# Designing an antibody Fv against a Rhodospirillales cyclase

The target was a cyclase from Rhodospirillales: MWTGDEADRPPLDIDARWIRVTEVRSPFVLFEFTIGDPDLTVELIMPYPAFEEFRRVQHAIVDISPEAAAPLRALAARTPAAVAM

The starting Fv, numbered sequentially along each chain, was: VH: DVQLQESGPSLVKPSQTLSLTCSVTGDSIYPNAESWIRKFPGNRLEYMGYVLYINFTYYNPSLKSRISITRDTSKNQYYLDLNSVTTEDTATYYCANVFADYWGQGTLVTVSA VL: DIVLTQSPATLSVTPGNSVSLSCRASQSDDGFNHWYQQKSHESPRLLIKYADTLASGIPSRFSGSGSGTDFTLSINSVETEDFGMYFCQQLDVNHFTFGGGTKLEIK

This is the structural model for those sequences.
């Protein structure tokens, strides 16, 4: 989410896709997904392999909340690469 | 507060399809992610599967040829269909969120000729 | 498939005493162990998540420990409201499994 003043705000990219990981409840990843308009956001839950495929297919920019960072790394480390695809 | 409520028939004949509905009301912090769990006589629990917002599903491999879990977001309802039931499918059926930390009250379904 | 074996099947205890309930997985998985309580005529209630984390609203007399294949639920100073069934669960991408349960009853 953009937080600077309006003069420093990057141009709106209607094709940009953002993911903000808000929580990990193994094996599920909870995240916000935004397309184009930063105010248009949906909340999603996916098991980690599906989350990774979704992130890749969407070419999304990923932001991870501080609370989710360590659990997400642990979950990613436990998931074989073939299952993750 | 979120509430989950199971509904459907209490008696189903062998070889028929068991169909149940879960109605979700109230404000859930984990929207659009619903699971089904059943409890057999003798207190054994079985996680049956789940459905997510984008219709991503997981089914327990022991059930995968017979089970379907679907949803209708306009009604905030989730559905269980279990095909070709036998007396071994007699159980109390619960809907719950995918984490199993919020459960409905359960509905007993008996499969009997 | 992962099998979760809970022991003992039945545990009789006098209120005020402490107990430990065991859950053993047939193989180690990278999923997490959760514990549920189910009283007569009620739905299951989450007690412990991720082997050792107390769920919201659960009294501190409950605690969990363990890793790998061996997990324990402990209840310090059992109260009369604690009697009922206790289930462990493993939750992993490929495994959503419950144990067979332990019945906690008054001695």
């Amino acid at each position: 989410m953009w937080t600077g003043d309006e003069a420093d705000r990057p141009p709106l990219d209607i094709d940009a896709r953002w993911i903000r990981v808000t929580e990990v409840r193994s094996p599920f990843v909870l995240f916000e997904f935004t397309i184009g308009d930063p105010d248009l956001t949906v909340e999603l839950i996916m098991p980690y392999p599906a989350f990774e495929e979704f992130r890749r297919v969407q070419h999304a920019i990923v932001d991870i909340s501080p609370e989710a960072a360590a659990p997400l790394r642990a979950l990613a480390a436990r998931t074989p690469a073939a299952v993750a695809m | 507060d979120v509430q989950l409520q199971e509904s459907g028939p209490s008696l189903v004949k062998p070889s028929q399809t068991l169909s149940l509905t879960c109605s979700v009301t109230g404000d859930s912090i984990y929207p659009n992610a619903e699971s089904w769990i059943r409890k057999f006589p003798g207190n054994r629990l079985e996680y049956m599967g789940y459905v997510l917002y984008i219709n991503f599903t997981y089914y327990n491999p022991s059930l995968k040829s017979r089970i379907s879990i679907t949803r209708d977001t306009s009604k905030n309802q989730y559905y269980l269909d279990l095909n070709s039931v036998t007396t071994e499918d007699t159980a109390t059926y619960y809907c719950a969120n995918v984490f199993a930390d919020y459960w409905g009250q359960g509905t007993l379904v008996t499969v009997s000729a | 498939d992962i099998v979760l074996t809970q022991s003992p099947a039945t545990l009789s205890v006098t209120p005020g005493n402490s107990v430990s309930l065991s859950c053993r997985a047939s193989q180690s998985d990278d999923g997490f162990n959760h514990w549920y309580q189910q009283k007569s005529h009620e739905s299951p209630r989450l007690l412990i998540k991720y082997a050792d984390t107390l769920a919201s609203g659960i009294p501190s007399r409950f605690s969990g420990s363990g890793s790998g294949t061996d997990f324990t639920l402990s209840i310090n100073s059992v109260e009369t409201e604690d009697f009922g069934m206790y289930f462990c669960q493993q939750l992993d991408v490929n495994h959503f499994t419950f144990g067979g349960g332990t019945k906690l009853e008054i001695k």

All structures and outcomes here were predicted by a model, and none was tested experimentally.

## The contacts around target R25, F28 and R78

Round 1 introduced heavy Y30S/F99Y, which ranked lower than the starting design, the first reference. Heavy Y30 had hydrogen-bonded to target E23 and R25, while heavy F99 had rested against target R25, F28, L30 and I45. The variant could not be placed reliably, so its contacts were unknown and neither mutation could be singled out.

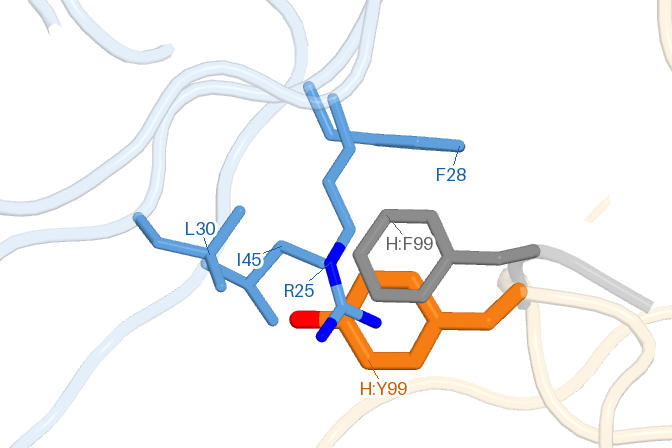
Heavy F99Y is shown by target R25, F28, L30 and I45, with the old side chain gray, the new one orange and the target residues blue. Here and below, any dashes link polar atoms that lie close in one sampled model; the discussion ignores those that don't recur across predictions.

In round 2, light F32H/F96L was predicted to be neutral and was not kept. Light H32 preserved the packing against target S26 and R78 and added a hydrogen bond to R78. Light L96 lost steady contact with target F28, which light L91 now reached. Gains and losses may have offset each other.

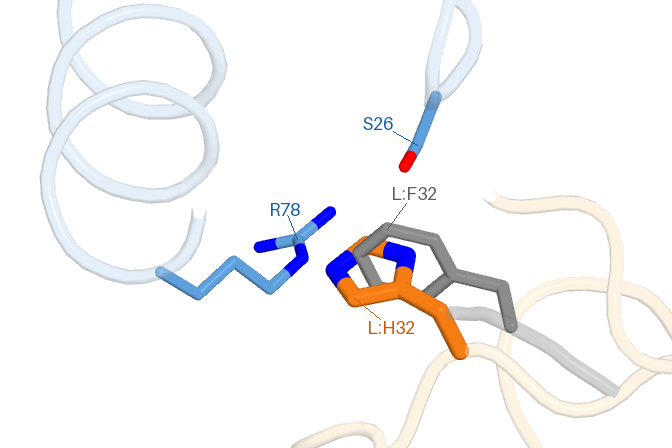
Light F32H is shown with target S26 and R78.

Round 3 paired heavy Y30K with light D92Y, and computed binding went down. No dependable pose emerged. Lysine would remove a ring from target L30 and I45 and bring a positive charge near target R25, but the change at light D92, which had only grazed target P27, could also have been responsible.

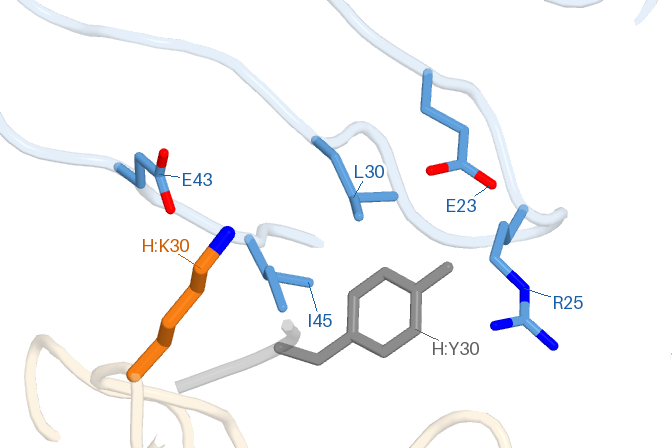
Heavy Y30K is overlaid on the reference pose, near target E23, R25, L30, E43 and I45.

Light D30Y/D92Y, in round 4, ranked worse. Light D30 had lain against target R78 and made a backbone hydrogen bond to it. Replacing acidic side chains with bulky rings may have weakened the attraction to that arginine, although the variant's placement was too uncertain to show this.

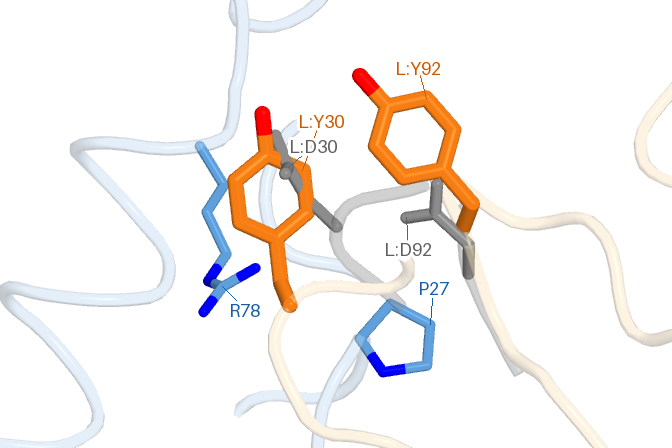
Light D30Y/D92Y is overlaid on the reference pose, with target P27 and R78.

## The light chain at target S26, P27 and P49

With light F32D/L91S in round 5, computed binding went up sharply, and the variant became the reference. Light F32 had simply rested against target S26 and R78, whereas D32 hydrogen-bonded to S26 and formed a salt bridge with R78. Light S91 kept the leucine's contact with target P27 and added packing and a hydrogen bond to S26.

Small polar side chains appeared to suit this polar patch, though the round could not divide the credit between them. Elsewhere, heavy Y50 reached target P47 and heavy L52 reached target I45, while heavy Y30 lost its hydrogen bond to target R25.

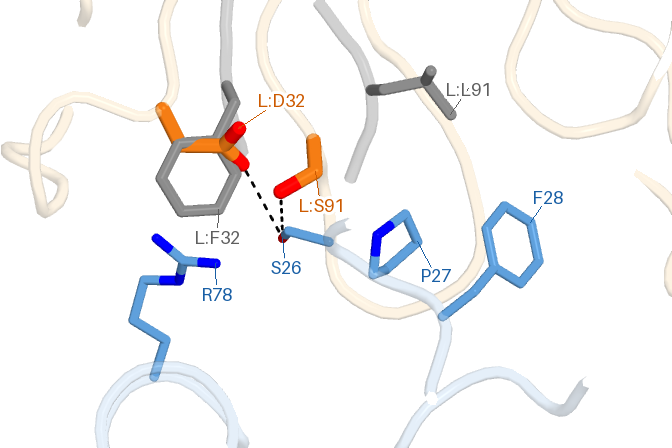
Light F32D/L91S is shown with target S26, P27, F28 and R78.

Round 6 tested light V93N, which was predicted to be deleterious. The valine had sat against target P49, while the asparagine only brushed that residue and others nearby. A proline ring offers a nonpolar surface, which probably suited valine better than an amide.

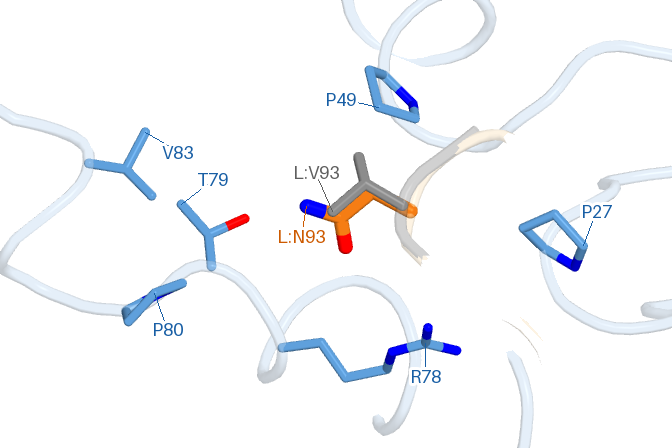
Light V93N is shown among target P27, P49, R78, T79, P80 and V83.

## The target strands and the light loop beside them

Heavy Y53R, the mutation in round 7, ranked higher and was carried into the new reference. The tyrosine had touched target V42 and L44. Arginine kept the L44 contact and hydrogen-bonded to the backbone of target E43, so its advantage may have come from a long side chain able to reach the strand's main chain. Across the interface, light D29 gained a backbone hydrogen bond to target R78.

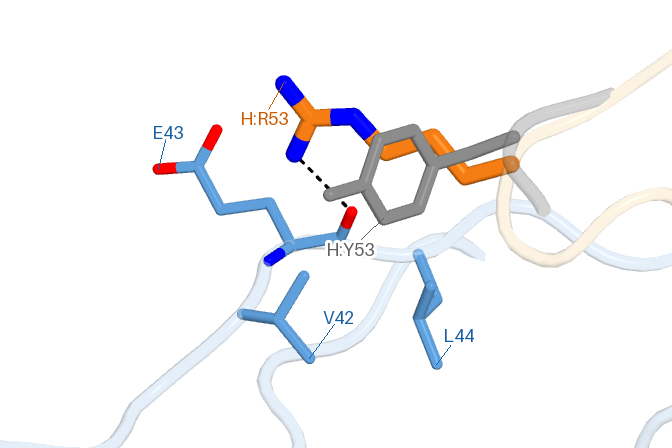
Heavy Y53R is shown along target V42, E43 and L44.

Round 8 combined heavy D101E with light D92Y and ranked far lower. Heavy E101 retained the salt bridge to target R25. Light Y92 gained packing and a backbone hydrogen bond with target R78, but light D29 lost those same interactions, and light K49 came close to the likewise positive target R25. The tyrosine may have disturbed the arrangement around R78, though the pair left the cause open.

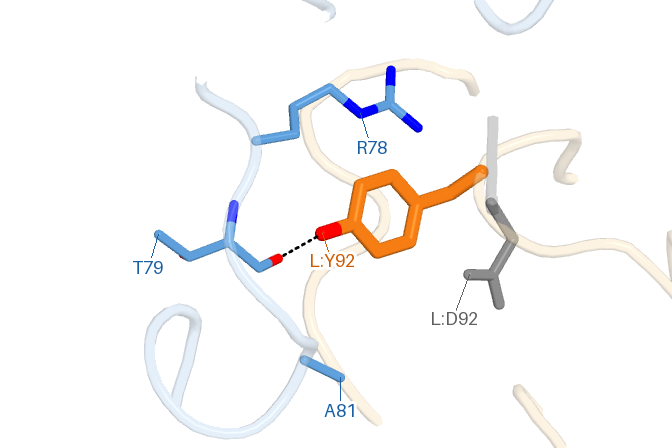
Light D92Y is shown with target R78, T79 and A81.

In round 9, heavy R53W with light N94G was predicted to bind much worse. Tryptophan still touched target L44 but lacked the hydrogen bond to the E43 backbone, and glycine gave up most of the asparagine's contact with target P47. Light D30 also lost a salt bridge to target R78. Either mutation could have contributed.

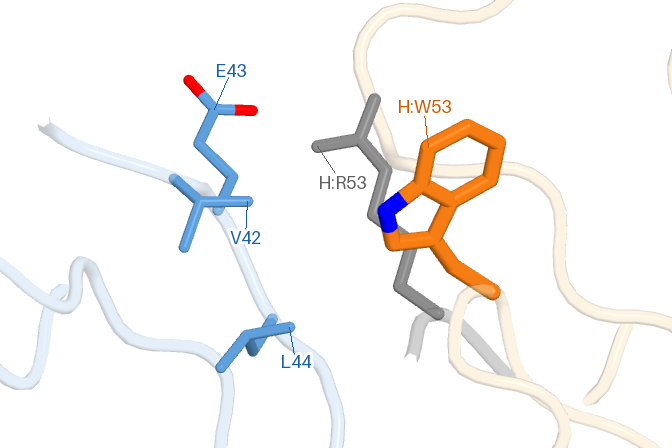
Heavy R53W is shown beside target V42, E43 and L44.

Heavy F99D came in round 10, and computed binding fell steeply. The aspartate stayed against target R25 and I45 but lost the ring's contacts with F28 and L30. It formed no salt bridge with R25, despite their proximity. A short, charged side chain was probably a poor match for this largely hydrophobic surface.

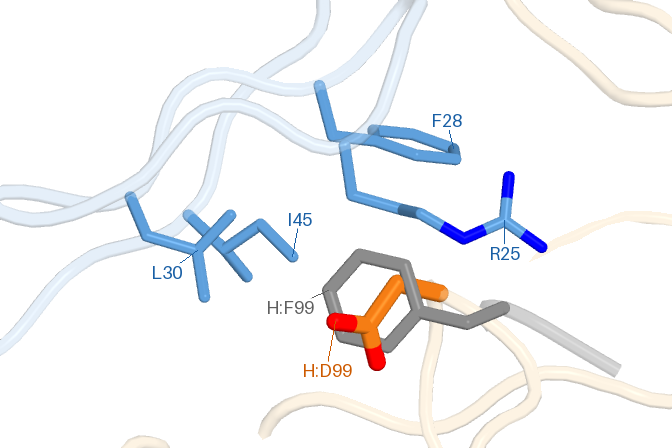
Heavy F99D is shown with target R25, F28, L30 and I45.

Round 11 tested light D92Y alone, and it was predicted to be strongly deleterious. Where the aspartate had hardly met the target, tyrosine leaned on target R78. As in round 8, light D29 lost its hydrogen bond to R78, light K49 approached target R25, and heavy L52 left target I45. This mutation was therefore enough for a large drop, perhaps because light D92 supported the interface through its charge or the shape of its loop.

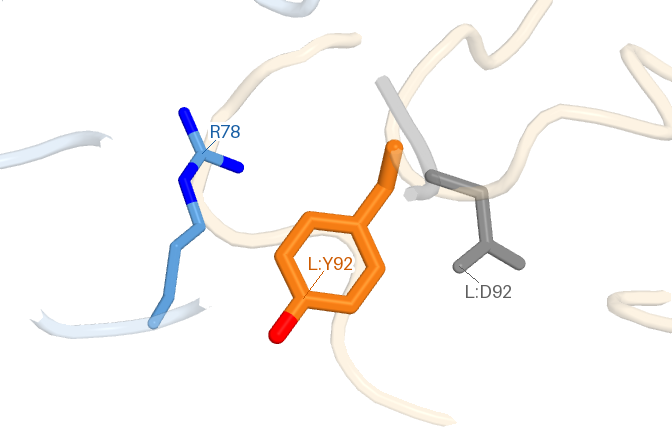
Light D92Y is shown next to target R78.

Round 12 joined heavy A33G to light D92Y, and the design ranked far worse. Heavy A33 had only skimmed target I45, and the variant had no trustworthy pose to interpret. Light D92Y could have accounted for the drop, leaving the glycine's effect unknown.

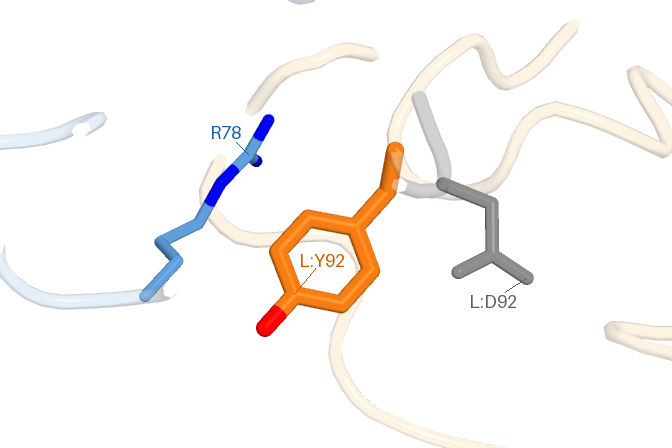
Light D92Y, from the paired variant, is shown with target R78.

## The flanks near target P47 and R78

Heavy F56Y in round 13 left computed binding about level, so the reference stood. Both rings lay against target P47 and A50, and the added hydroxyl made no hydrogen bond to the target. The shared aromatic ring seemed sufficient there.

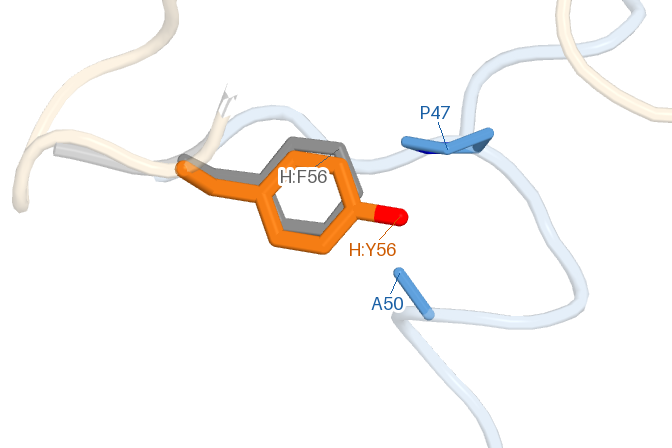
Heavy F56Y is shown with target P47 and A50.

Round 14 brought light D29T, which ranked much lower. Threonine kept the backbone hydrogen bond to target R78 but no longer packed against it. Light S91 also lost its hold on target S26 and P27, suggesting that light D29 helped to seat the light chain as a whole.

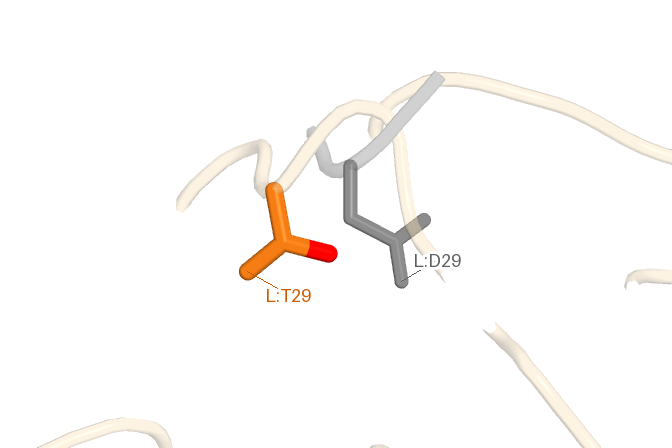
Light D29T is shown with the earlier binder overlaid on the new pose and no target residue near enough to draw.

In round 15, light D32E was predicted to be neutral and was not adopted. Glutamate remained against target S26 but lacked the salt bridge to target R78. That bridge thus appeared dispensable, at least while this position remained acidic.

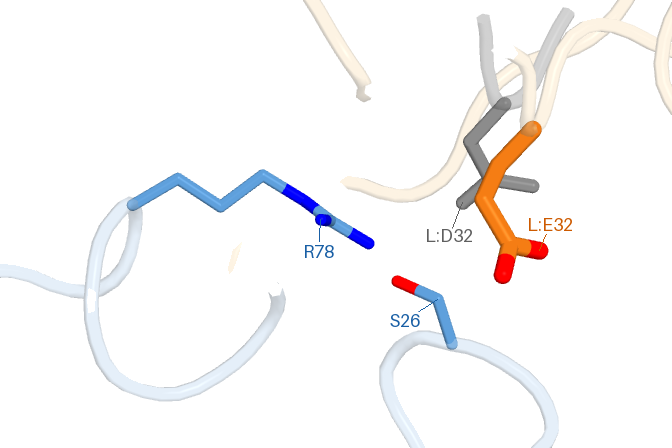
Light D32E is shown beside target S26 and R78.

Heavy Y50D with light N94R, in round 16, was predicted to bind far worse. Heavy Y50 had contacted target F28 and light N94 had contacted target P47, but the variant's position could not be established. Putting charges against these nonpolar residues was a plausible cost, although the two mutations were not separated.

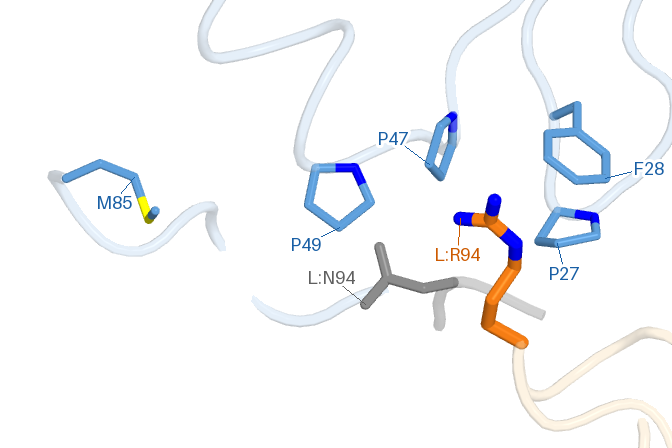
Light N94R is shown among target P27, F28, P47, P49 and M85.

## The target segment from R25 to L30

Round 17 restored a starting residue through light S91L, and computed binding went down. Leucine touched target P27 but lost the serine's packing and hydrogen bond with target S26. Light D29 also let go of target R78. This reversal supported a contribution from light S91 to the gain in round 5, probably through its small size and hydroxyl group.

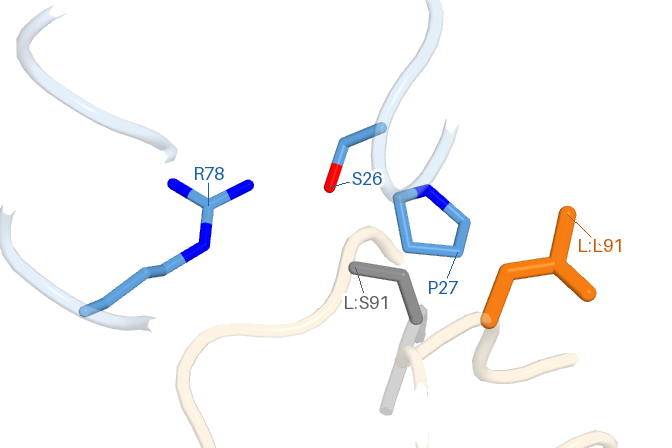
Light S91L is shown with target S26, P27 and R78.

Round 18 tested heavy F99Q, which ranked worse. Glutamine stayed against target R25 and I45 and made a backbone hydrogen bond to R25, but it missed F28 and L30, as aspartate had. In both variants, heavy Y30 also lost its hydrogen bond to target E23. A new polar contact apparently could not replace the ring's broad hydrophobic coverage.

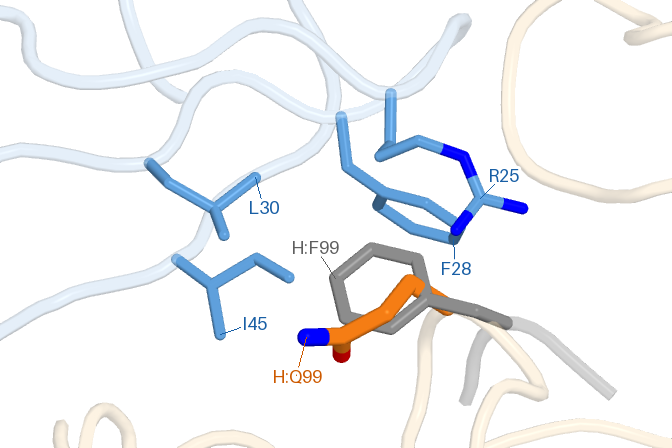
Heavy F99Q is shown by target R25, F28, L30 and I45.

## The whole interface

The best design was the reference from round 7, which carried heavy Y53R and light F32D/L91S. It ranked far higher than the start, and its interface was predicted with moderate confidence.

Its sequence was: VH: DVQLQESGPSLVKPSQTLSLTCSVTGDSIYPNAESWIRKFPGNRLEYMGYVLRINFTYYNPSLKSRISITRDTSKNQYYLDLNSVTTEDTATYYCANVFADYWGQGTLVTVSA VL: DIVLTQSPATLSVTPGNSVSLSCRASQSDDGDNHWYQQKSHESPRLLIKYADTLASGIPSRFSGSGSGTDFTLSINSVETEDFGMYFCQQSDVNHFTFGGGTKLEIK

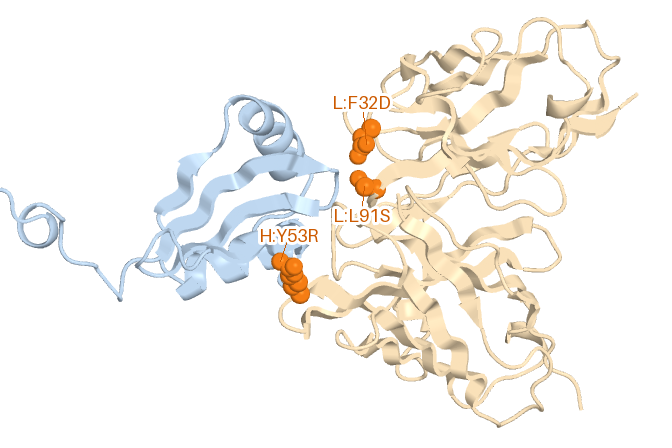
The final complex is shown with the target pale blue, the binder pale orange and the side chains that differ from the start as orange spheres.

On the heavy chain, the predictions favored phenylalanine at position 99, covering target R25, F28, L30 and I45, and arginine at position 53, reaching the target E43 backbone. Heavy position 56 accepted either phenylalanine or tyrosine. Heavy Y30, Y50 and D101 met target E23, F28 and R25 respectively, but none was mutated alone, so their requirements remained less certain.

On the light chain, the predictions favored a small hydrogen-bonding serine at position 91 beside target S26, and a nonpolar valine at position 93 against target P49. Light D29, D30 and D32 gave target R78 acidic surroundings, with glutamate tolerated at position 32. The predictions disfavored aspartate or glutamine at heavy 99, threonine at light 29, and tyrosine at light 92, where a large loss in computed binding came despite a new contact with the target.